Side-chain replacements in a minibinder directed at Peptidase C39

The target is Peptidase C39 from Campylobacterales.

Target sequence: MKKSILVLLCMMEFSYSFAVKSLQEIHNQFVVRQNYEESCGASSLANLLNFFEFKQFSEQDILKLLQQKTDMLSFQELKEVATFLGYETKGFQLSRDILEKISYPLLVRIEDDPRFPHFVVVINYEGDFIKILDPNFGEYISTKKEFYSVWDRFNKGGYALLIARKDRKPPIIKKLEFPNRSFFK

Starting binder sequence: MTLEEIEKKFGEIEKFLDDGKIRVEVYVDLKKNPDKTAKELINELLEALLKYLDPEVSEVTIYLE

Predicted starting complex, target first:
Amino acid sequence: MKKSILVLLCMMEFSYSFAVKSLQEIHNQFVVRQNYEESCGASSLANLLNFFEFKQFSEQDILKLLQQKTDMLSFQELKEVATFLGYETKGFQLSRDILEKISYPLLVRIEDDPRFPHFVVVINYEGDFIKILDPNFGEYISTKKEFYSVWDRFNKGGYALLIARKDRKPPIIKKLEFPNRSFFK
Amino acid sequence: MTLEEIEKKFGEIEKFLDDGKIRVEVYVDLKKNPDKTAKELINELLEALLKYLDPEVSEVTIYLE
């Protein structure tokens, strides 16, 4: 609870002046943060959904559907929530060369420490970089090499969840801006 | 779009039954769409699999040939 209060206060302290842009261009500049130690799946699912609906899903919106379960979720539980919300969902095991070609956001599990798996949303970026929306640390950029070391440690393919609706295409992120450049310039 | 249509467009699909779970492997054939890049084909394939692949398929693996 104390971590949740601190995160909320930090998020309330940051105010950004936005240039005139479409809502799609502004979407998800603010990462949904987890309020509980093991709720990264719920908050990451909210981050993923916010690409499709242009609507601010909160972690609490997801937890309500899980009867306030704050324990670590499985990929299957995340698929079930997304399916209940009306999304087509599919789990994939992706090699690194396939991941590098995907233009859609993916919900993945990383394991820097195998005892403490963590869910994040990743967005492929051209070159050697990938953008990560992390409920613990906010938005950051990683090299793909570093990302592979925690997502696909044994080079057997990493798991990812992709969602879509039949009546619309998944969002395509054609251009990523580094947050530091956007905010400093 | 049917599974047969996906195979014709993208490449061979193999199904495996393991402990009551259906696993699918898709072998993307770049020569079937010579005017498209591998990136374009992969993203189109993902969309097709999401929308049309049988929900009973539990896992999908994609290979480029």
């Amino acid at each position: 609870m104390k971590k949740s209060i601190l995160v909320l206060l930090c998020m309330m302290e940051f105010s950004y002046s936005f240039a005139v842009k479409s809502l799609q261009e502004i979407h998800n500049q603010f990462v949904v943060r987890q309020n509980y130690e093991e709720s990264c799946g719920a908050s990451s699912l909210a981050n993923l959904l916010n690409f499709f609906e242009f609507k601010q899903f909160s972690e609490q919106d997801i937890l309500k559907l899980l009867q306030q379960k704050t324990d670590m979720l499985s990929f299957q539980e995340l698929k079930e929530v997304a399916t209940f919300l009306g999304y087509e969902t599919k789990g994939f095991q992706l090699s690194r060369d396939i991941l590098e070609k995907i233009s859609y956001p993916l919900l993945v599990r990383i394991e820097d420490d195998p005892r403490f798996p963590h869910f994040v949303v990743v967005i492929n970026y051209e070159g050697d970089f990938i953008k990560i929306l992390d409920p613990n640390f906010g938005e950051y950029i990683s090299t793909k090499k570093e990302f592979y070391s925690v997502w696909d440690r044994f080079n057997k393919g990493g798991y990812a969840l992709l969602i879509a609706r039949k009546d619309r295409k998944p969002p395509i992120i054609k251009k990523l801006e580094f947050p530091n450049r956007s905010f400093f310039k | 779009m049917t599974l047969e249509e996906i195979e014709k467009k993208f490449g061979e699909i193999e199904k495996f039954l393991d402990d009551g779970k259906i696993r699918v492997e898709v072998y993307v054939d770049l020569k079937k769409n010579p005017d498209k890049t591998a990136k374009e084909l992969i993203n189109e394939l993902l969309e097709a699999l999401l929308k049309y692949l049988d929900p009973e398929v539990s896992e999908v693996t994609i290979y480029l040939e």

All structures and outcomes described here are model predictions, and none has been checked by experiment.

1. The first trial combines A38V and E47S in the binder's second helix with the loop replacements D54L and S58L, and predicted binding is greatly reduced. In the starting design, which serves as the reference, A38 rests against target K101 and E47 against target P170, while D54 and S58 only graze the target. The variant cannot be placed reliably, so no single cause can be identified. The reference stands.

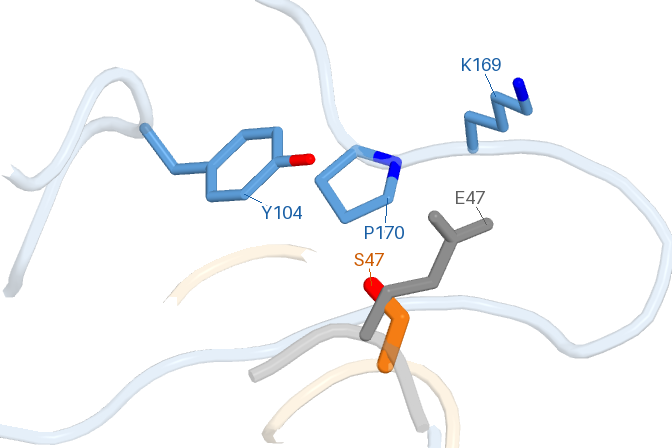
E47S near target Y104, K169 and P170, overlaid on the reference pose, with the old side chain gray, the new one orange and target residues blue. Throughout, dashed lines are the polar contacts of just the one model drawn; the text goes by what most predictions agree on, which may be fewer bonds.

2. With E7Q, in the first helix, predicted binding is improved. The replacement removes a negative charge, but neither side chain makes a lasting contact with the target. Elsewhere, binder N43 stops packing against target S103, and binder E47 leaves target P170. These contacts do not account for the gain. The variant becomes the reference.

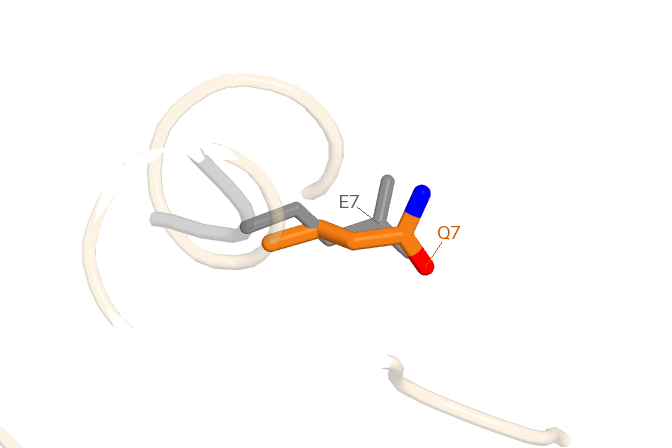
E7Q, with no target residue near enough to be drawn.

3. The loop replacement V57D is predicted to impair binding. Valine lies at the fringe of target K79 and K90, and aspartate only brushes target Q76 and K79, forming no salt bridge. Binder E47 gains a hydrogen bond to target Y104 and binder L64 settles against target I98, so the contacts offer no clear reason for the decline. V57 is retained.

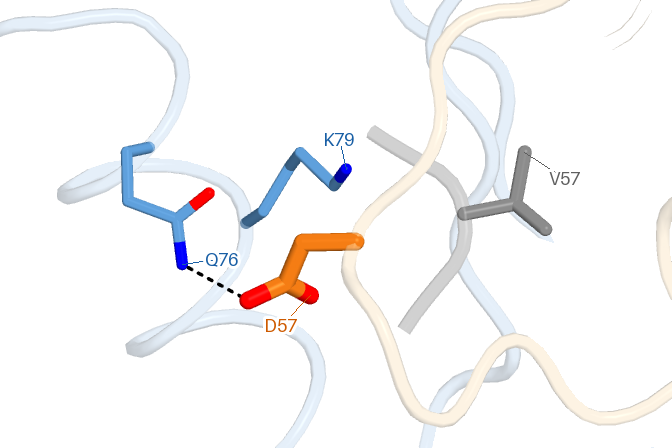
V57D beside target Q76 and K79, with the old binder overlaid on the new pose.

4. Predicted affinity is higher with E59L, in the third strand. Glutamate packs only against target Y159, whereas leucine also reaches target F92 and Q93. An uncharged side chain may suit this partly aromatic surface better than a carboxylate, which is costly to shield from water. Binder E47 also gains a hydrogen bond to target Y104 and a salt bridge with target K169. The new reference carries E7Q and E59L.

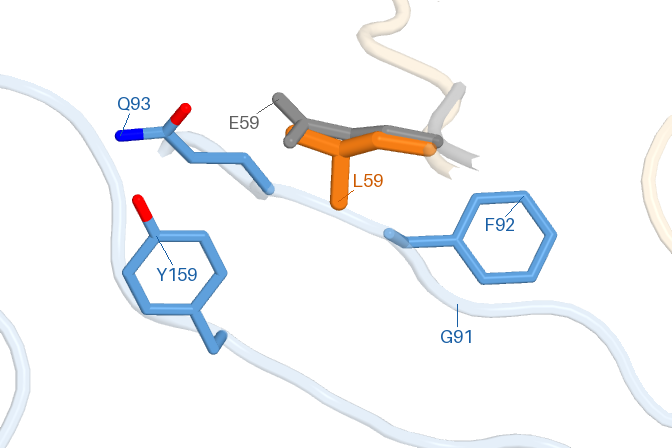
E59L with target G91, F92, Q93 and Y159.

5. Introduced together, N43S, E47F, S58I and L59Y are predicted to impair binding severely. In the second helix, N43 hydrogen-bonds to target S103 and to the backbone of target K101 and S103; the shorter serine bonds to target Y104 instead. Phenylalanine at 47 gives up the hydrogen bond and salt bridge made by glutamate. Binder Y59 keeps target Y159 but exchanges F92 and Q93 for G91, and I58 remains peripheral. Loss of the helix's polar anchors is a plausible cause, and the variant is discarded.

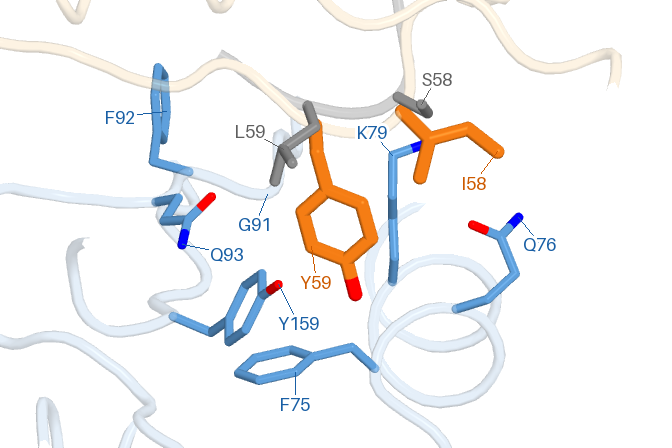
L59Y and S58I with target residues including G91, F92, Q93 and Y159.

6. The set E25H, L53P, L59E and L64V gives much lower predicted affinity. Position 25, in the second strand, stays out of contact. Proline in the loop loses the packing of L53 against target K90, and the restored glutamate at 59 again reaches only target Y159. In the third strand, L64 covers target I98 and K101, but the shorter valine scarcely meets I98. Reduced packing at several sites probably adds up, and the reference is kept.

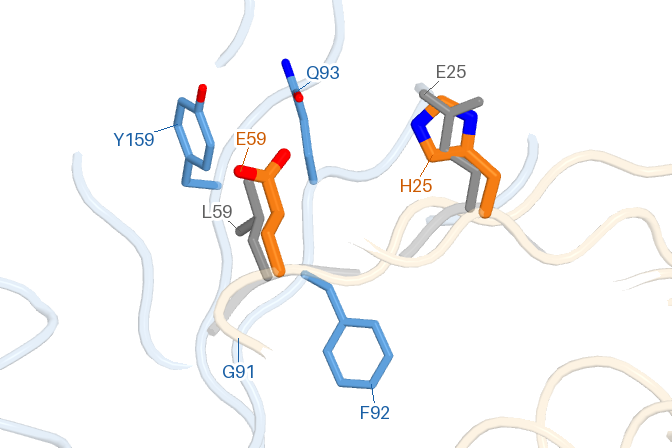
L59E and E25H, with target G91, F92, Q93 and Y159 drawn.

7. For I6K, D18E, L46M and E56K, predicted binding is sharply reduced. Methionine in the second helix preserves the contacts of L46 with target F92, I102 and L162 and adds L94. However, the binder shifts, losing the hydrogen bonds from its N43 to target S103 and from its E47 to target Y104. Binder E18, in the first strand, now lies near target E80, where like charges may repel, while the new lysines contribute little or no contact. None of these replacements is carried forward.

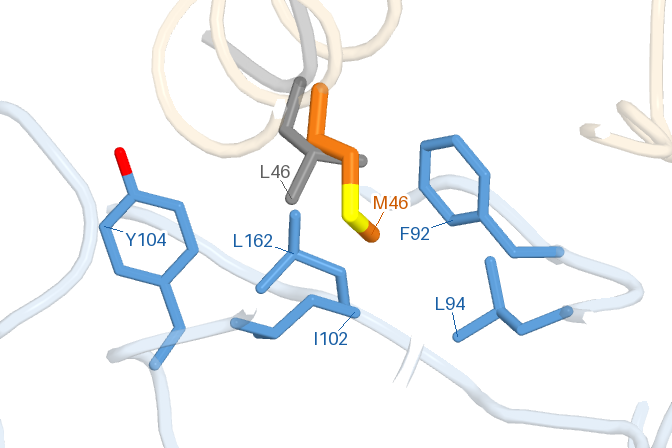
L46M among target F92, L94, I102, Y104 and L162.

8. Combining E47D, L49K, L59A and I62L lowers predicted affinity substantially. In the reference, binder L49, L59 and I62 all lie against target F92. Lysine would bring a charge to this ring, alanine would cover less of it, and aspartate at 47 might fall short of target Y104 and K169. These remain conjectures, because no dependable pose is obtained. The reference is unaltered.

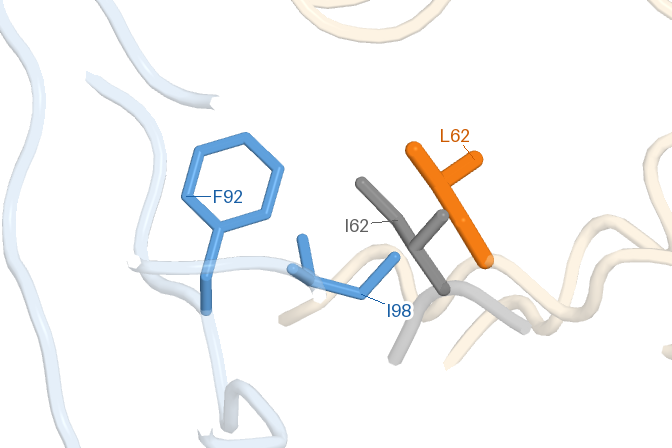
I62L near target F92 and I98, overlaid on the reference pose.

9. Predicted binding is also greatly reduced by N43L, L49K, V60I and I62E. Leucine cannot supply the side-chain hydrogen bonds of N43, and isoleucine adds bulk where the binder's third strand pairs with target G91 and Q93. Positions 49 and 62 would both present charges to the hydrophobic surface around target F92. The variant's placement is too uncertain to separate these effects, and it is set aside.

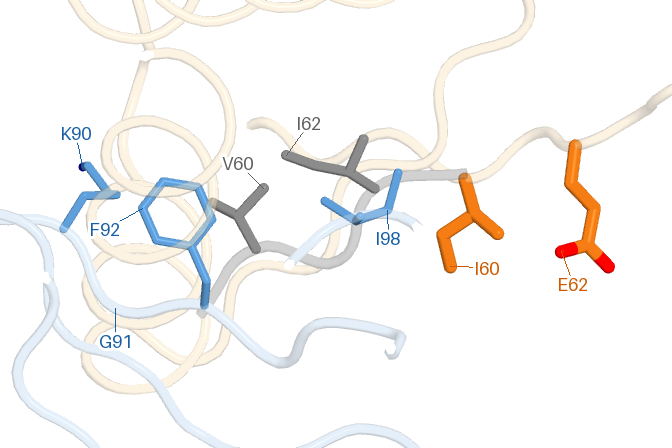
V60I and I62E near target K90, G91, F92 and I98, overlaid on the reference pose.

10. The single replacement V60N is predicted to impair binding strongly. Asparagine maintains the backbone pairing with target G91 and Q93, still touches F92, and even adds a hydrogen bond to the G91 backbone. Yet valine's packing against target K90 disappears, as do the contacts of binder L53 and D54 with that lysine. Valine is nonpolar and favors strand geometry, and an extra hydrogen bond apparently cannot compensate for those properties. V60 stays.

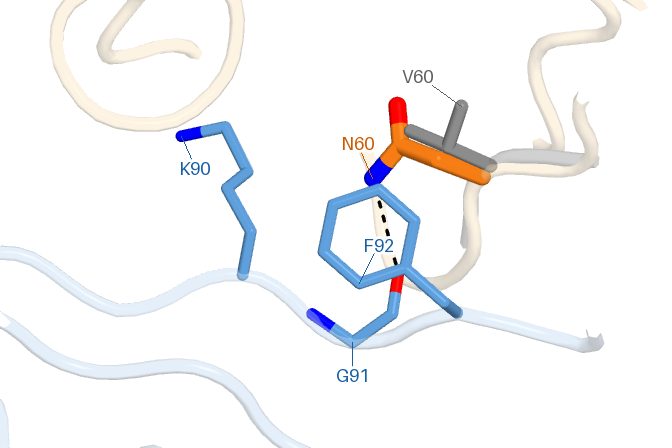
V60N with target K90, G91 and F92.

11. With A38S, L53I, T61S and I62N, predicted affinity is far lower. Binder S38 still rests on target K101 and position 61 remains marginal, but I53 largely withdraws from target K90. Asparagine at 62 loses isoleucine's packing on target F92 and I98, and the whole binder moves. A polar group at this hydrophobic site is a likely contributor, although it is not tested alone. The reference is retained.

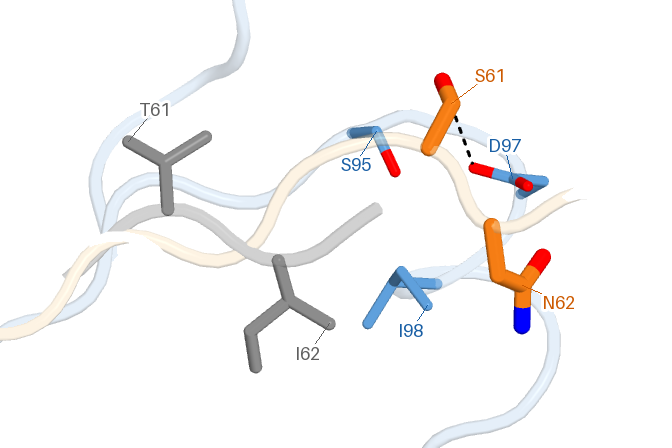
I62N and T61S near target S95, D97 and I98, with the old binder overlaid on the new pose.

12. Four replacements in the second helix, I42L, N43H, E47D and L50I, together reduce predicted binding markedly. In the reference, I42 packs against target I98 and K101, L50 lies on target E88, T89, L162 and I163, and N43 and E47 provide hydrogen bonds. The changes are chemically modest, but each alters branching or reach and could disturb the fit. No credible pose emerges to show how, and the set is dropped.

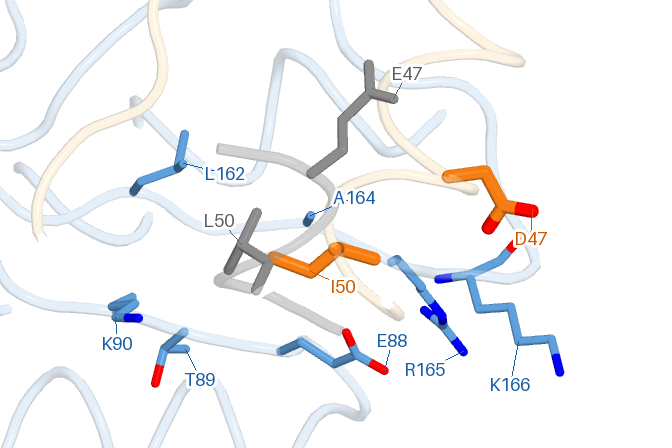
L50I and E47D with target residues including E88, T89, L162 and A164.

13. The combination L46A, E47M, L50A and S58Q is predicted to improve binding. Binder A46 only skims target F92, I102 and L162, and A50 keeps just L162. Methionine at 47 forgoes glutamate's polar bonds but spreads across target Y104, L162, A164 and P170, while Q58 stays peripheral. Binder N43 also gains target I102, and binder K51 gains target A164 and R165. The small alanines may let the helix reseat so that the flexible methionine reaches this largely nonpolar patch, although no replacement can be credited individually. All four enter the reference.

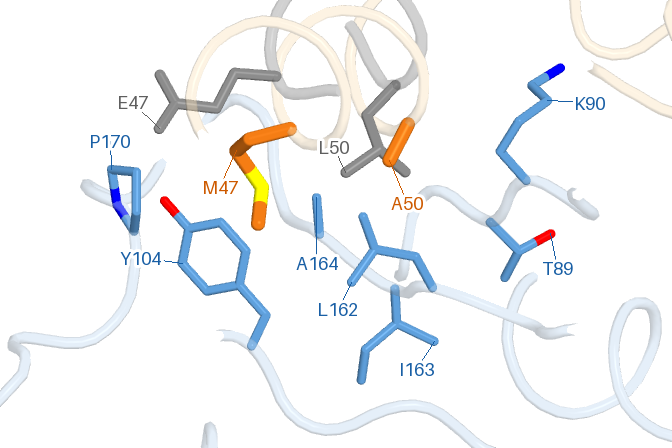
L50A and E47M with target residues including Y104, L162, A164 and P170.

14. Predicted affinity falls steeply with N43G, A50T, V60R and I62L. Glycine removes the amide that bonds to target K101 and S103 and tends to loosen a helix, while threonine adds a branch facing target L162. Arginine would put a long, charged chain where valine packs against target K90 and F92, and leucine reshapes the neighboring contact with F92 and I98. These explanations are tentative without a reliable pose, and the reference stands.

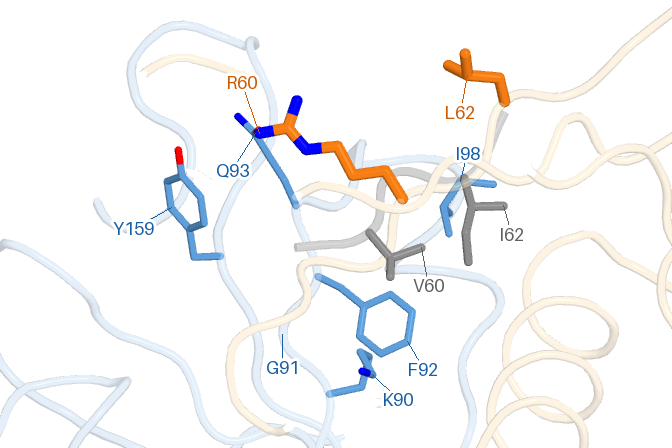
V60R and I62L near target K90, F92, Q93 and I98, overlaid on the reference pose.

15. The replacements L49Q, D54E, P55Q and Q58E leave predicted binding much reduced. Glutamine at 49 makes a contact with target F92 polar. The other changes lie in the loop, where binder D54 forms a backbone hydrogen bond with target K90 and P55 probably restricts flexibility. Either region could be responsible, since the complex cannot be modelled with confidence. The variant is not kept.

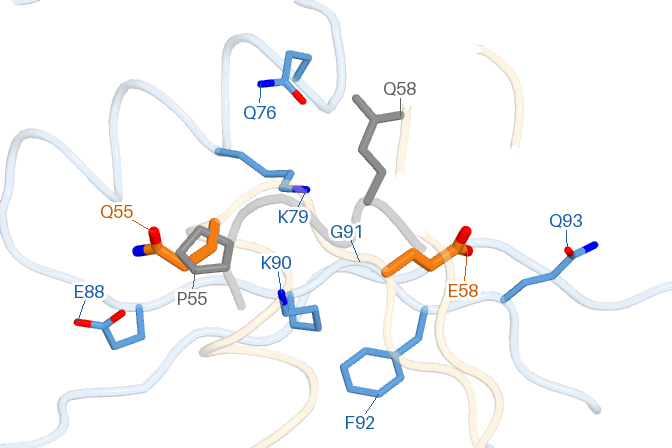
P55Q and Q58E near target residues including K79, K90 and G91, overlaid on the reference pose.

16. With L64I, predicted binding is essentially unchanged. Leucine in the current reference packs against target K101, and isoleucine keeps this contact while adding target I98. The site appears to accept either hydrophobic isomer. The reference keeps L64.

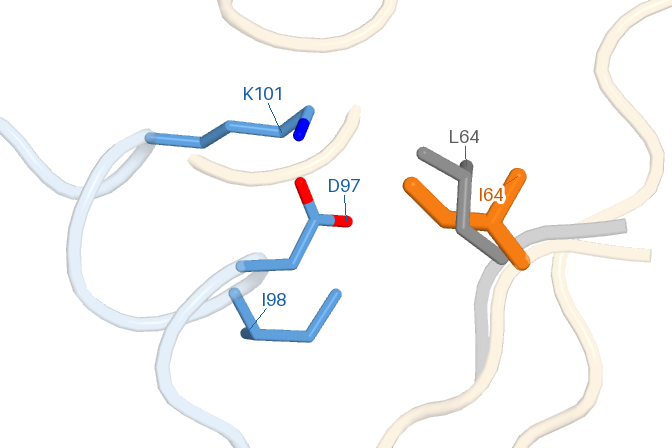
L64I with target D97, I98 and K101.

17. L59N likewise leaves predicted affinity about the same. Asparagine gives up leucine's packing on target F92, Q93 and Y159 but hydrogen-bonds to the Q93 backbone, and binder Q58 gains a backbone hydrogen bond with target Y159. Polar bonds seem able to substitute for packing here, which suggests that the earlier benefit of E59L may have come partly from removing the charge. L59 is retained.

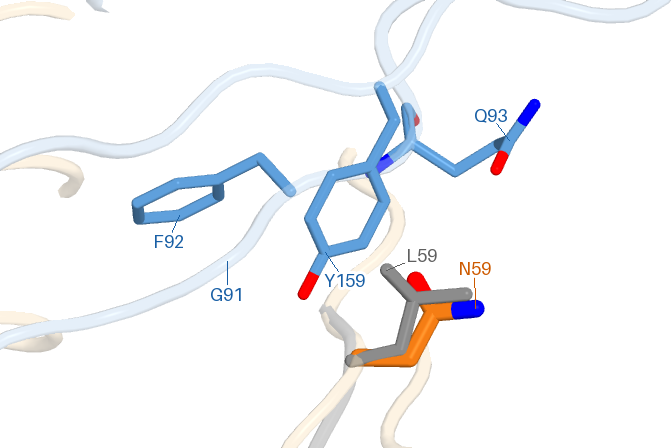
L59N with target G91, F92, Q93 and Y159.

18. Together, A46H, L59F, I62L and L64P are predicted to impair binding heavily. Histidine would introduce a polar ring facing target F92, I102 and L162, and the changes at 59 and 62 alter other side chains on F92. Proline lacks a backbone amide hydrogen and may distort the strand near target K101. No trustworthy pose is available to distinguish these possibilities, and the reference remains.

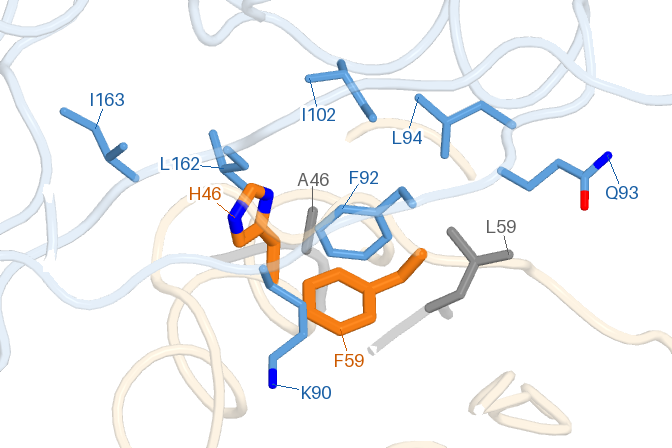
L59F and A46H near target residues including F92, Q93, I102 and L162, overlaid on the reference pose.

The best design overall is that of trial 13, carrying E7Q, L46A, E47M, L50A, S58Q and E59L. Its interface is modelled with confidence, and its predicted affinity is much higher than that of the starting design.

Final binder sequence: MTLEEIQKKFGEIEKFLDDGKIRVEVYVDLKKNPDKTAKELINELAMALAKYLDPEVQLVTIYLE

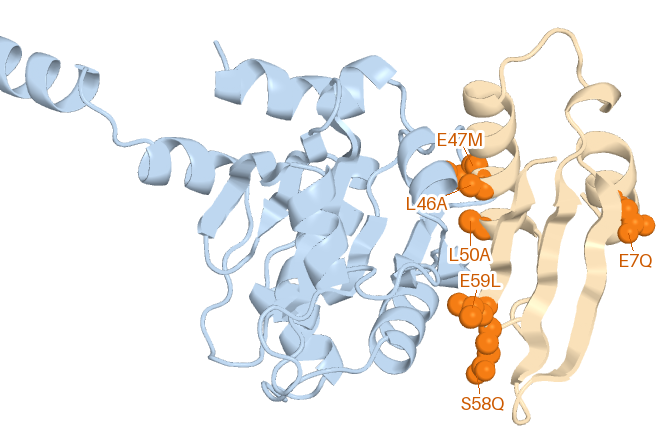
The final complex, with the target pale blue, the binder pale orange and side chains that differ from the start shown as orange spheres.

For this target, the predictions favor a binder that pairs a strand with target G91 and Q93 and lays a helix alongside it. Hydrophobic side chains at binder positions 42, 49, 60, 62 and 64 cover target F92, I98 and the stems of K90 and K101. Valine is preferred to asparagine at 60, position 64 accepts leucine or isoleucine, and position 59 does well with uncharged leucine or asparagine. In the helix, the favored arrangement keeps N43 bonded to target K101 and S103 and combines alanines at 46 and 50 with methionine at 47, which reaches target Y104, L162, A164 and P170. Binder K51 extends the interface toward target R168, and the loop holds target K90 through backbone hydrogen bonds from positions 53, 54 and 57.

The predictions argue against aspartate at 57, glutamate at 59 and asparagine at 60. They also discourage polar or charged groups at 49 and 62, loss of N43, and proline at 53 or 64, although these changes are tested only in combination with others.